Client: How does a nanobody grip a surface where greasy side chains lie among acidic ones? My target is a Flavobacterium protein annotated as "plasmid stabilization system", and the site is largely helical, with a strand alongside.

Target: MKKKHRLIITAQAEINISDAFEYYEYNQPHVGEYFLSVLEKCFLSIETNPEIYKIAFSNFRQAKVPKFPFVVIYKVELNEIIVAKVFHTYRNPIKKIK

Starting nanobody: QVQLVESGGGLVQAGGSLRLSCAASGFDFSRANMHWYRQAPGKEREWVAAIRASGGSTHYADSVKGRFTISRDNAKNTVYLQMNSLKPEDTAVYYCNVILFSPRRYIKAYWGQGTQVTVSA

Predicted complex (target, then binder):
Amino acid sequence: MKKKHRLIITAQAEINISDAFEYYEYNQPHVGEYFLSVLEKCFLSIETNPEIYKIAFSNFRQAKVPKFPFVVIYKVELNEIIVAKVFHTYRNPIKKIK
Amino acid sequence: QVQLVESGGGLVQAGGSLRLSCAASGFDFSRANMHWYRQAPGKEREWVAAIRASGGSTHYADSVKGRFTISRDNAKNTVYLQMNSLKPEDTAVYYCNVILFSPRRYIKAYWGQGTQVTVSA
């Protein structure tokens, strides 16, 4: 009998989201706001069914952000969903996971 | 209601200094990462600096690193941008920004109306 998990966005993930927002807003006004709205729906999807997305490595799962080249890296703990990173699927930014 | 109000802009000669302020209200300032952006005429808006809520760590765009300093005063709900060694290419409208994360997964960006900085040669 699984209870609803509380979704927690880590400080690292908040920074990732802020960086992505800056990138899109720099290129065109309102695109960053659109990214945030799509990402919020992605978080809702994860919260609704935390284990539908496959494990990418270790205990971390990976959910693709629709329409954007980003993934949400998260793990499911006892009563929590921990969003560890929001990460560009290719390059630059950053090491994906290591 | 979330409100961000920038001030401290003005006209200054190259090599001079200015200190911008952004007064924040309507959210828990002590838990928010704060950002400065700028937009020059005819150019796209660019990120300038960020300061984290936790630990107060700071980050800067390469173009301003070493010249600009972001800081915050949580008792006054205010973020600052100290701008030294100003150059004509620093001429822009400077915006304060916050992205808020709520217990219900709301992710929303808020912007101030901006303050004009003009650096004359």

Consultant: It has to cover the nonpolar groups without stranding charges away from water. All structures and binding outcomes here are computational estimates, not measurements. Numbering runs sequentially along each chain rather than by an antibody scheme, and every change is to the binder.

Client: Take tyrosine in place of Arg52 in CDR2 and phenylalanine in place of Asn97 in CDR3. The originals graze the target's Ile15 and Phe21, respectively.

Consultant: Predicted affinity decreases, and no reliable binding position emerges. The rings may be too bulky, but such faint original contacts explain little.

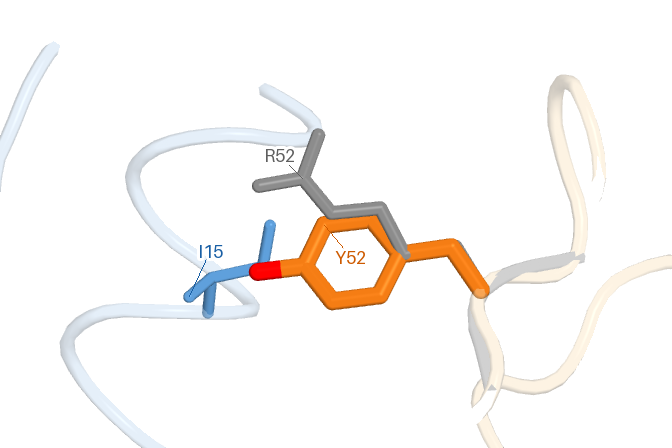
Tyrosine in place of Arg52 near Ile15, overlaid on the earlier pose, with old side chains gray, new ones orange and target residues blue. Here and below, any dashes link polar atoms that lie close in one sampled model; the discussion ignores those that don't recur across predictions.

Client: What about isoleucine in place of Asn97 and tryptophan in place of Ile107? In CDR3, Ile107 nestles among the target's Ile17, Leu36, Leu39, Glu40 and Phe43.

Consultant: This variant decreases predicted affinity and leaves the pose uncertain. Tryptophan may overfill that mostly nonpolar pocket, though either change could be responsible.

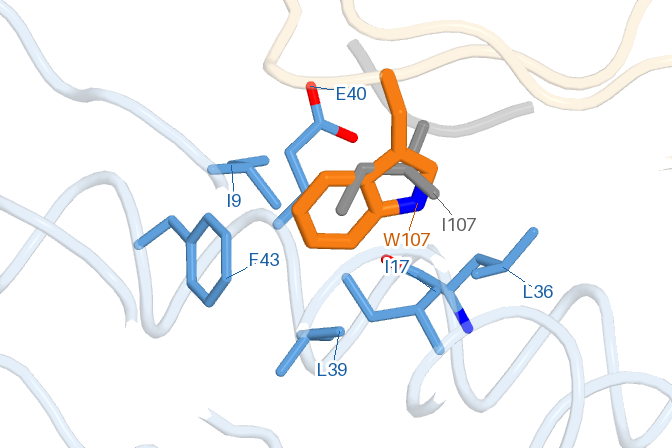
Tryptophan in place of Ile107, with target Ile17, Leu36, Leu39 and Phe43.

Client: And aspartate in place of Asn97, with glycine in place of Ile99, which rests against the target's Ser18 and Phe21?

Consultant: Predicted affinity decreases sharply, with no dependable pose. Glycine probably uncovers Phe21, while aspartate brings negative charge toward an acidic surface.

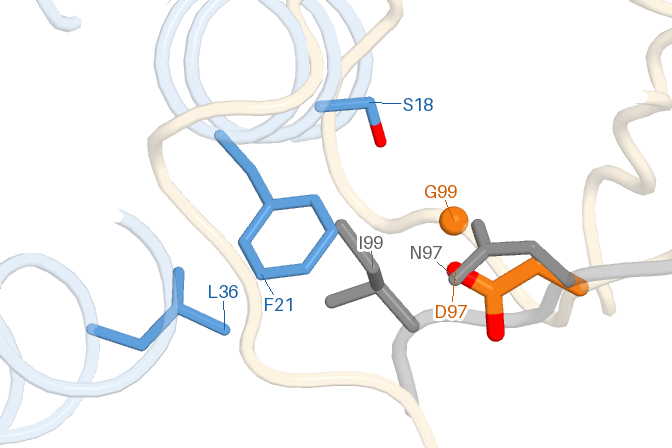
Glycine in place of Ile99 and aspartate in place of Asn97, overlaid on the earlier pose near target Ser18 and Phe21.

Client: Consider serine in place of Arg104 and glycine in place of Arg105, both in CDR3. Arg104 has no lasting contact; Arg105 lies against the target's Leu7 and Phe43 and forms a salt bridge with Glu47.

Consultant: Predicted affinity is essentially unchanged, so the baseline stays. Ser104 makes a backbone-to-backbone hydrogen bond with the target's Leu7, while Gly105 only skims the surface. That bond may offset the lost salt bridge.

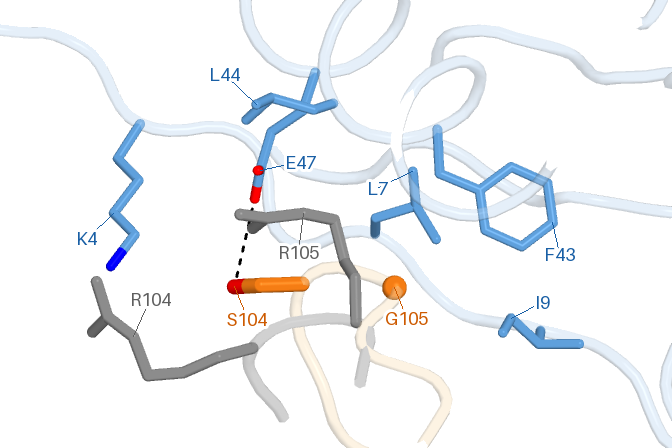
Serine in place of Arg104 and glycine in place of Arg105, with target Leu7, Phe43 and Glu47.

Client: Suppose we use methionine in place of Asn33, a CDR1 residue brushing the target's Ile15, and arginine in place of both Ile99 and Ile107.

Consultant: Predicted affinity decreases, and the binder cannot be placed with confidence. Although the target is acidic nearby, these isoleucines cover nonpolar groups, where burying charge is probably costly.

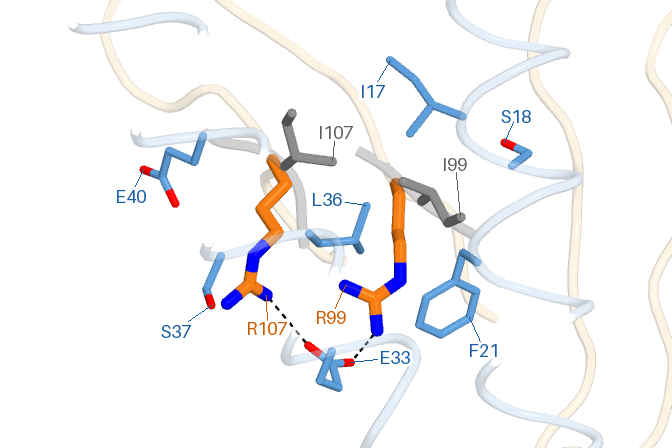
Arginine in place of Ile99 and Ile107, with target Phe21, Leu36 and Glu40.

Client: How about leucine in place of Arg52, isoleucine in place of Arg105 and tryptophan in place of Tyr106, a CDR3 residue just reaching the target's Glu40?

Consultant: The set decreases predicted affinity and yields no trustworthy pose. Trading positive charges for greasy groups may suit these acidic surroundings poorly.

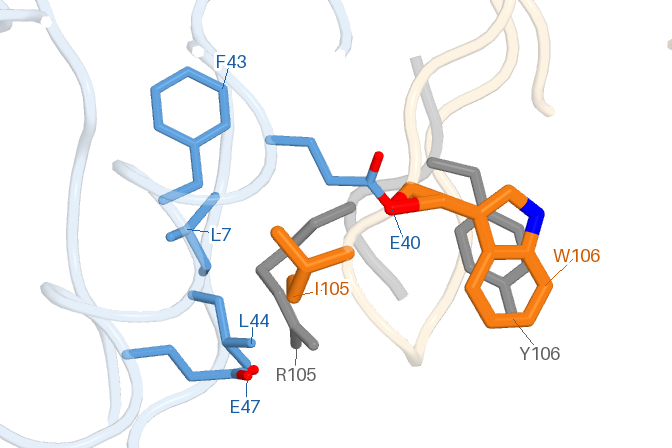
Isoleucine in place of Arg105 and tryptophan in place of Tyr106, with target Glu40, Phe43 and Glu47.

Client: Then glutamate in place of Ile99, alanine in place of Ile107 and proline in place of Lys108, which has no regular partner?

Consultant: There is a large decrease in predicted affinity, and the pose is unresolved. Plausibly glutamate suits the target's Phe21 poorly, alanine underfills the pocket and proline constrains the loop.

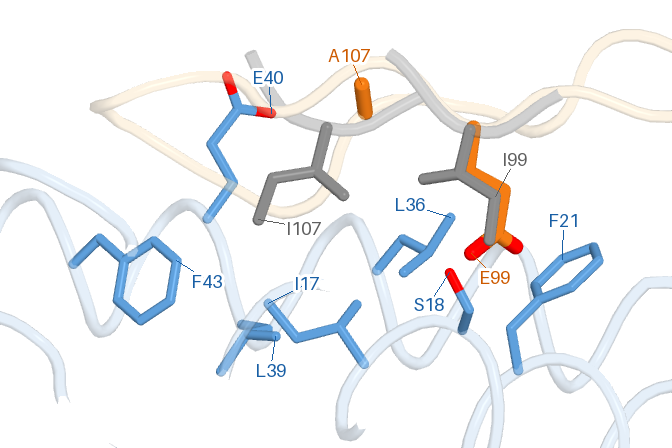
Glutamate in place of Ile99 and alanine in place of Ile107, overlaid on the earlier pose near target Phe21, Leu36 and Phe43.

Client: What of tryptophan in place of Arg52 and arginine in place of Tyr106, which graze the target's Ile15 and Glu40?

Consultant: Predicted affinity decreases, without a convincing pose. Every variant so far with a large uncharged residue at 52 has lost ground, but always alongside other changes.

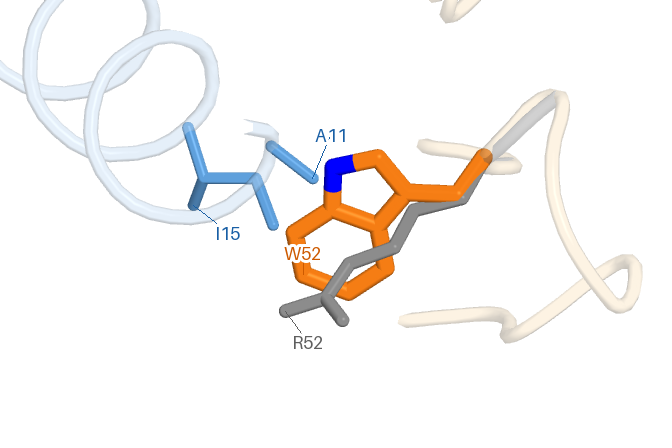
Tryptophan in place of Arg52, overlaid on the earlier pose near target Ala11 and Ile15.

Client: Take aspartate in place of Pro103 and leucine in place of Ala109, both in CDR3. Pro103 has no steady contact, and Ala109 sits against the target's Phe21.

Consultant: Predicted affinity increases, and this becomes the baseline. Leu109 keeps Phe21 and also reaches the target's Glu33 and Leu36, while Asp103 lightly meets its Arg6. Fuller nonpolar coverage and complementary charge could both help. In this model, the binder's Arg52 forms salt bridges with the target's Asp19 and Glu22.

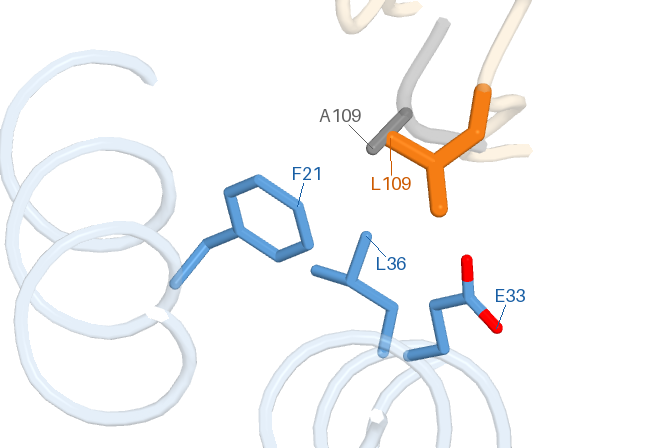
Leucine in place of Ala109, with target Phe21, Glu33 and Leu36.

Client: Now isoleucine in place of Arg31, tyrosine in place of His35 and lysine in place of Phe101. In CDR1, Arg31 brushes the target's Glu14 and His35 hydrogen-bonds to its Glu22; in CDR3, Phe101 covers its Ile9, Glu14 and Ile17.

Consultant: Predicted affinity decreases steeply, and no pose is credible. Lysine is probably a poor substitute for a ring against isoleucines, and tyrosine may disrupt the hydrogen bond.

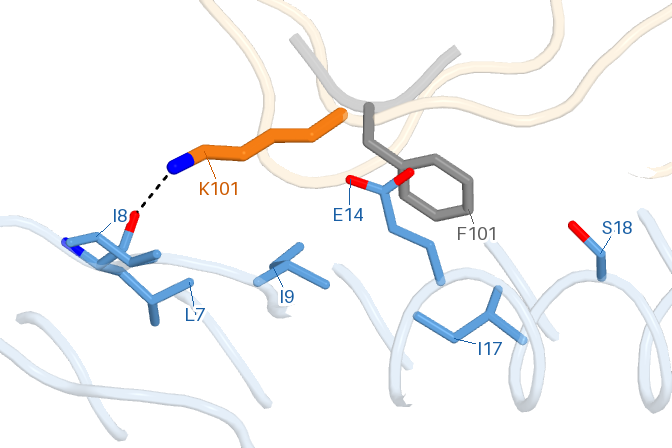
Lysine in place of Phe101, with target Ile9, Glu14 and Ile17.

Client: And tyrosine in place of Ala50, glycine in place of Asn97 and threonine in place of Arg105? Ala50, in CDR2, and Asn97 skim the target's Glu22 and Phe21; Arg105 meets its Leu44 and pairs with Glu47.

Consultant: Predicted affinity holds about level, and the baseline stands. Tyr50 leans on Glu22, Gly97 has no steady partner and Thr105 merely grazes the target's Glu40. Gains and losses elsewhere may cancel, but the Glu47 salt bridge again looks dispensable.

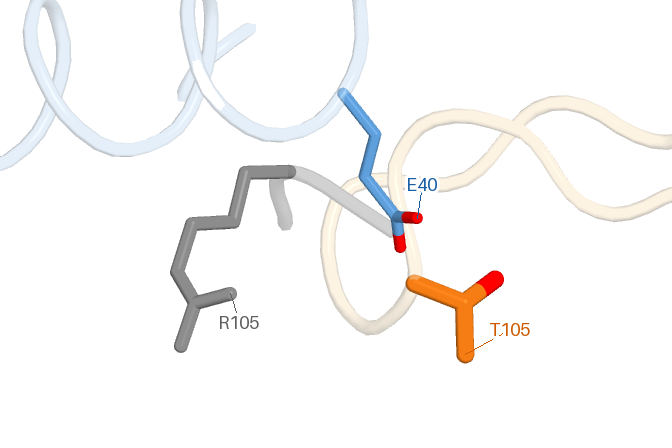
Threonine in place of Arg105 near target Glu40, with the old binder overlaid on the new pose.

Client: What about valine in place of Ile99, leucine in place of Phe101 and methionine in place of Leu109? Ile99 now touches the target's Phe21 and Leu36; the others sit as described.

Consultant: Despite the similar chemistry, predicted affinity decreases. Val99 and Leu101 keep the same partners, but Met109 loses Leu36, and the binder's Arg45 loses a salt bridge with the target's Glu33. Size and shape seem to matter as well as greasiness.

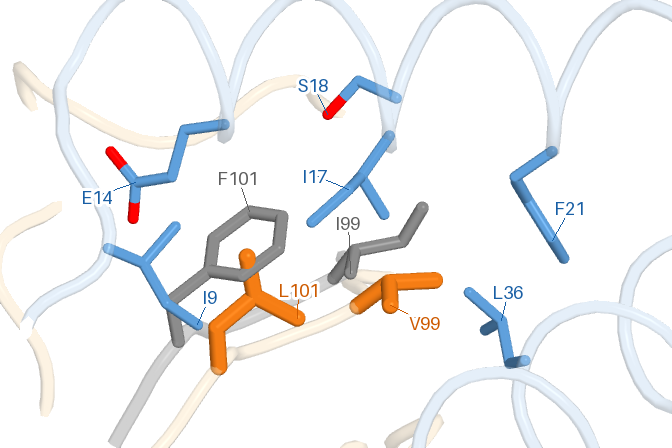
Valine in place of Ile99 and leucine in place of Phe101, with target Ile9, Ile17, Phe21 and Leu36.

Client: Suppose glycine in place of Arg52, alanine in place of Leu109 and tyrosine in place of His59, a CDR2 residue just touching the target's Lys98.

Consultant: A large decrease in predicted affinity follows, with no settled pose. Losing both Arg52's salt bridges and leucine's reach toward the target's Leu36 is a likely cause.

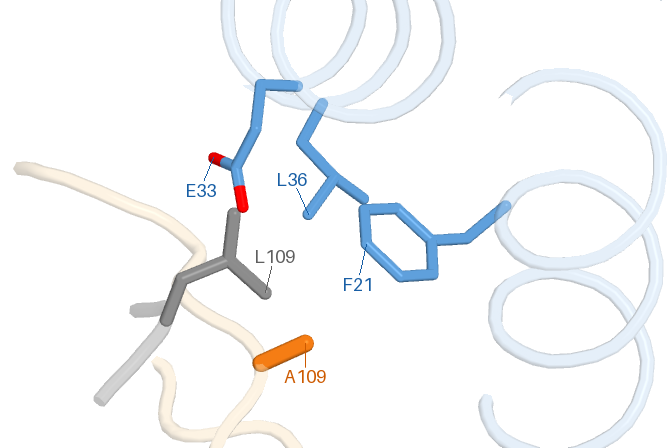
Alanine in place of Leu109, with target Phe21, Glu33 and Leu36.

Client: How about tyrosine in place of Arg31, threonine in place of Ile99 and threonine in place of Asp103? The originals meet the target's Glu14, its Phe21 and Leu36, and its Arg6, respectively.

Consultant: Predicted affinity decreases greatly, and the placement is uncertain. Thr99 would put a hydroxyl against nonpolar groups, and the other changes remove potentially complementary charges.

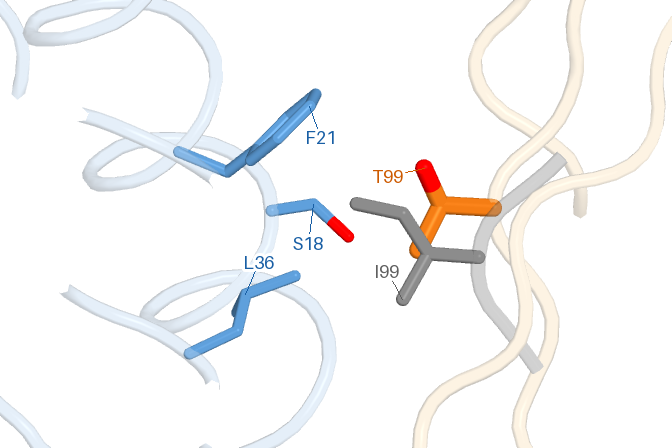
Threonine in place of Ile99, with target Ser18, Phe21 and Leu36.

Client: Then serine in place of the salt-bridging Arg52, with methionine in place of Leu109, beside the target's Phe21, Glu33 and Leu36?

Consultant: That pair decreases predicted affinity. Met109 keeps those partners, whereas Ser52 has no lasting contact. I suspect the missing salt bridges, though methionine may also fit less well.

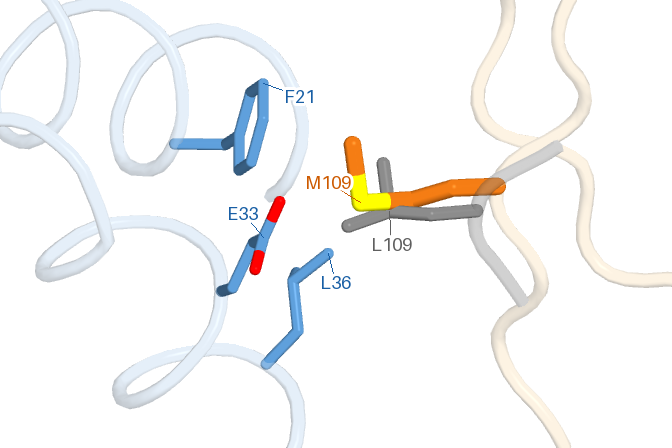
Methionine in place of Leu109, with target Phe21, Glu33 and Leu36.

Client: Consider arginine in place of Ala32, a CDR1 residue with no steady contact, and lysine in place of Arg52, which pairs with the target's Asp19 and Glu22.

Consultant: Predicted affinity increases, and both changes join the baseline. Arg32 forms a salt bridge with the target's Glu14, while Lys52 retains the existing pairings. Engaging another acid is the likely benefit, although the binder's Arg45 lets go of the target's Glu33.

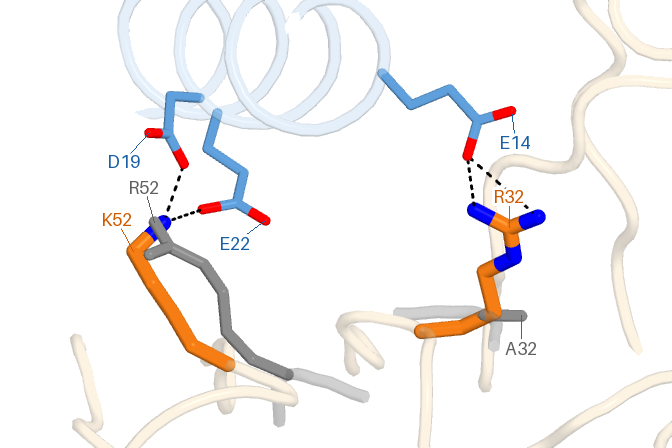
Arginine in place of Ala32 and lysine in place of Arg52, with target Glu14, Asp19 and Glu22.

Client: What of arginine in place of Lys52, facing those same acids, and lysine in place of Arg105, which pairs with the target's Glu47?

Consultant: Predicted affinity decreases. Arg52 keeps the salt bridges, but Lys105 only brushes the target's Glu40, and the binder's Ile107 loses its packing and backbone hydrogen bond there. Earlier variants shed the Glu47 bridge without penalty, so the contacts give no clean explanation.

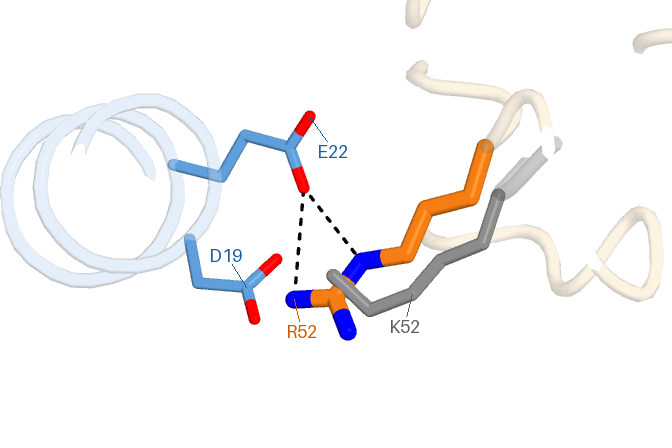
Arginine in place of Lys52, with target Asp19 and Glu22.

Client: And glycine in place of both Arg104 and Arg105, with arginine in place of Tyr106? Arg104 now lies against the target's Ile8 and bonds to its Ile9 backbone, Arg105 pairs with Glu47, and Tyr106 grazes Glu40.

Consultant: Predicted affinity increases, giving a new baseline. Gly104 makes a backbone-to-backbone hydrogen bond with the target's Leu7, while Gly105 and Arg106 touch only lightly. The glycines may let the loop settle against the strand, but several contacts disappear, so that explanation is tentative.

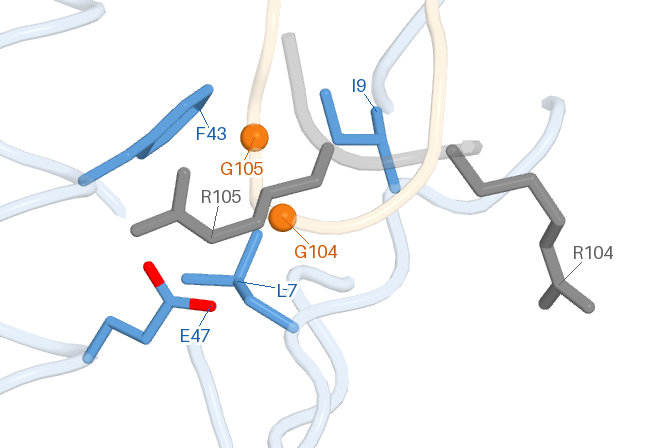
Glycine in place of Arg104 and Arg105 near target Leu7, Ile9, Phe43 and Glu47, with the old binder overlaid on the new pose.

Client: Which design comes out best overall?

Consultant: That one, carrying Arg32, Lys52, Asp103, Gly104, Gly105, Arg106 and Leu109. Its predicted affinity is far above the starting design's, and its interface is confidently modelled.

Final nanobody: QVQLVESGGGLVQAGGSLRLSCAASGFDFSRRNMHWYRQAPGKEREWVAAIKASGGSTHYADSVKGRFTISRDNAKNTVYLQMNSLKPEDTAVYYCNVILFSDGGRIKLYWGQGTQVTVSA

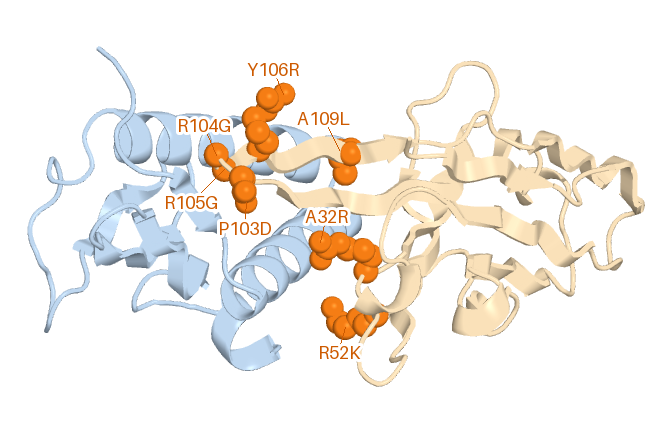
The final complex, with the target pale blue, the binder pale orange and side chains differing from the start as orange spheres.

Client: So what does this target want from a binder?

Consultant: The predictions favor a closely fitted nonpolar center in CDR3. Ile99 and Leu109 cover the target's Phe21 and Leu36, Phe101 covers its Ile9 and Ile17, and Ile107 sits among its Leu36, Leu39 and Phe43.

Around that center they favor complementary polar groups: Arg32 for the target's Glu14, Lys52 for its Asp19 and Glu22, and Asp103 for its Arg6, with Asn33 and His35 hydrogen-bonding to Glu22. Small residues suit binder positions 104 and 105, where the backbone meets the target's Leu7, and a salt bridge to Glu47 appears optional.

Because the changes come in groups, individual roles remain inferences. Still, the predictions argue against charging or shrinking the central side chains, crowding position 107, or removing the positive charge at 52.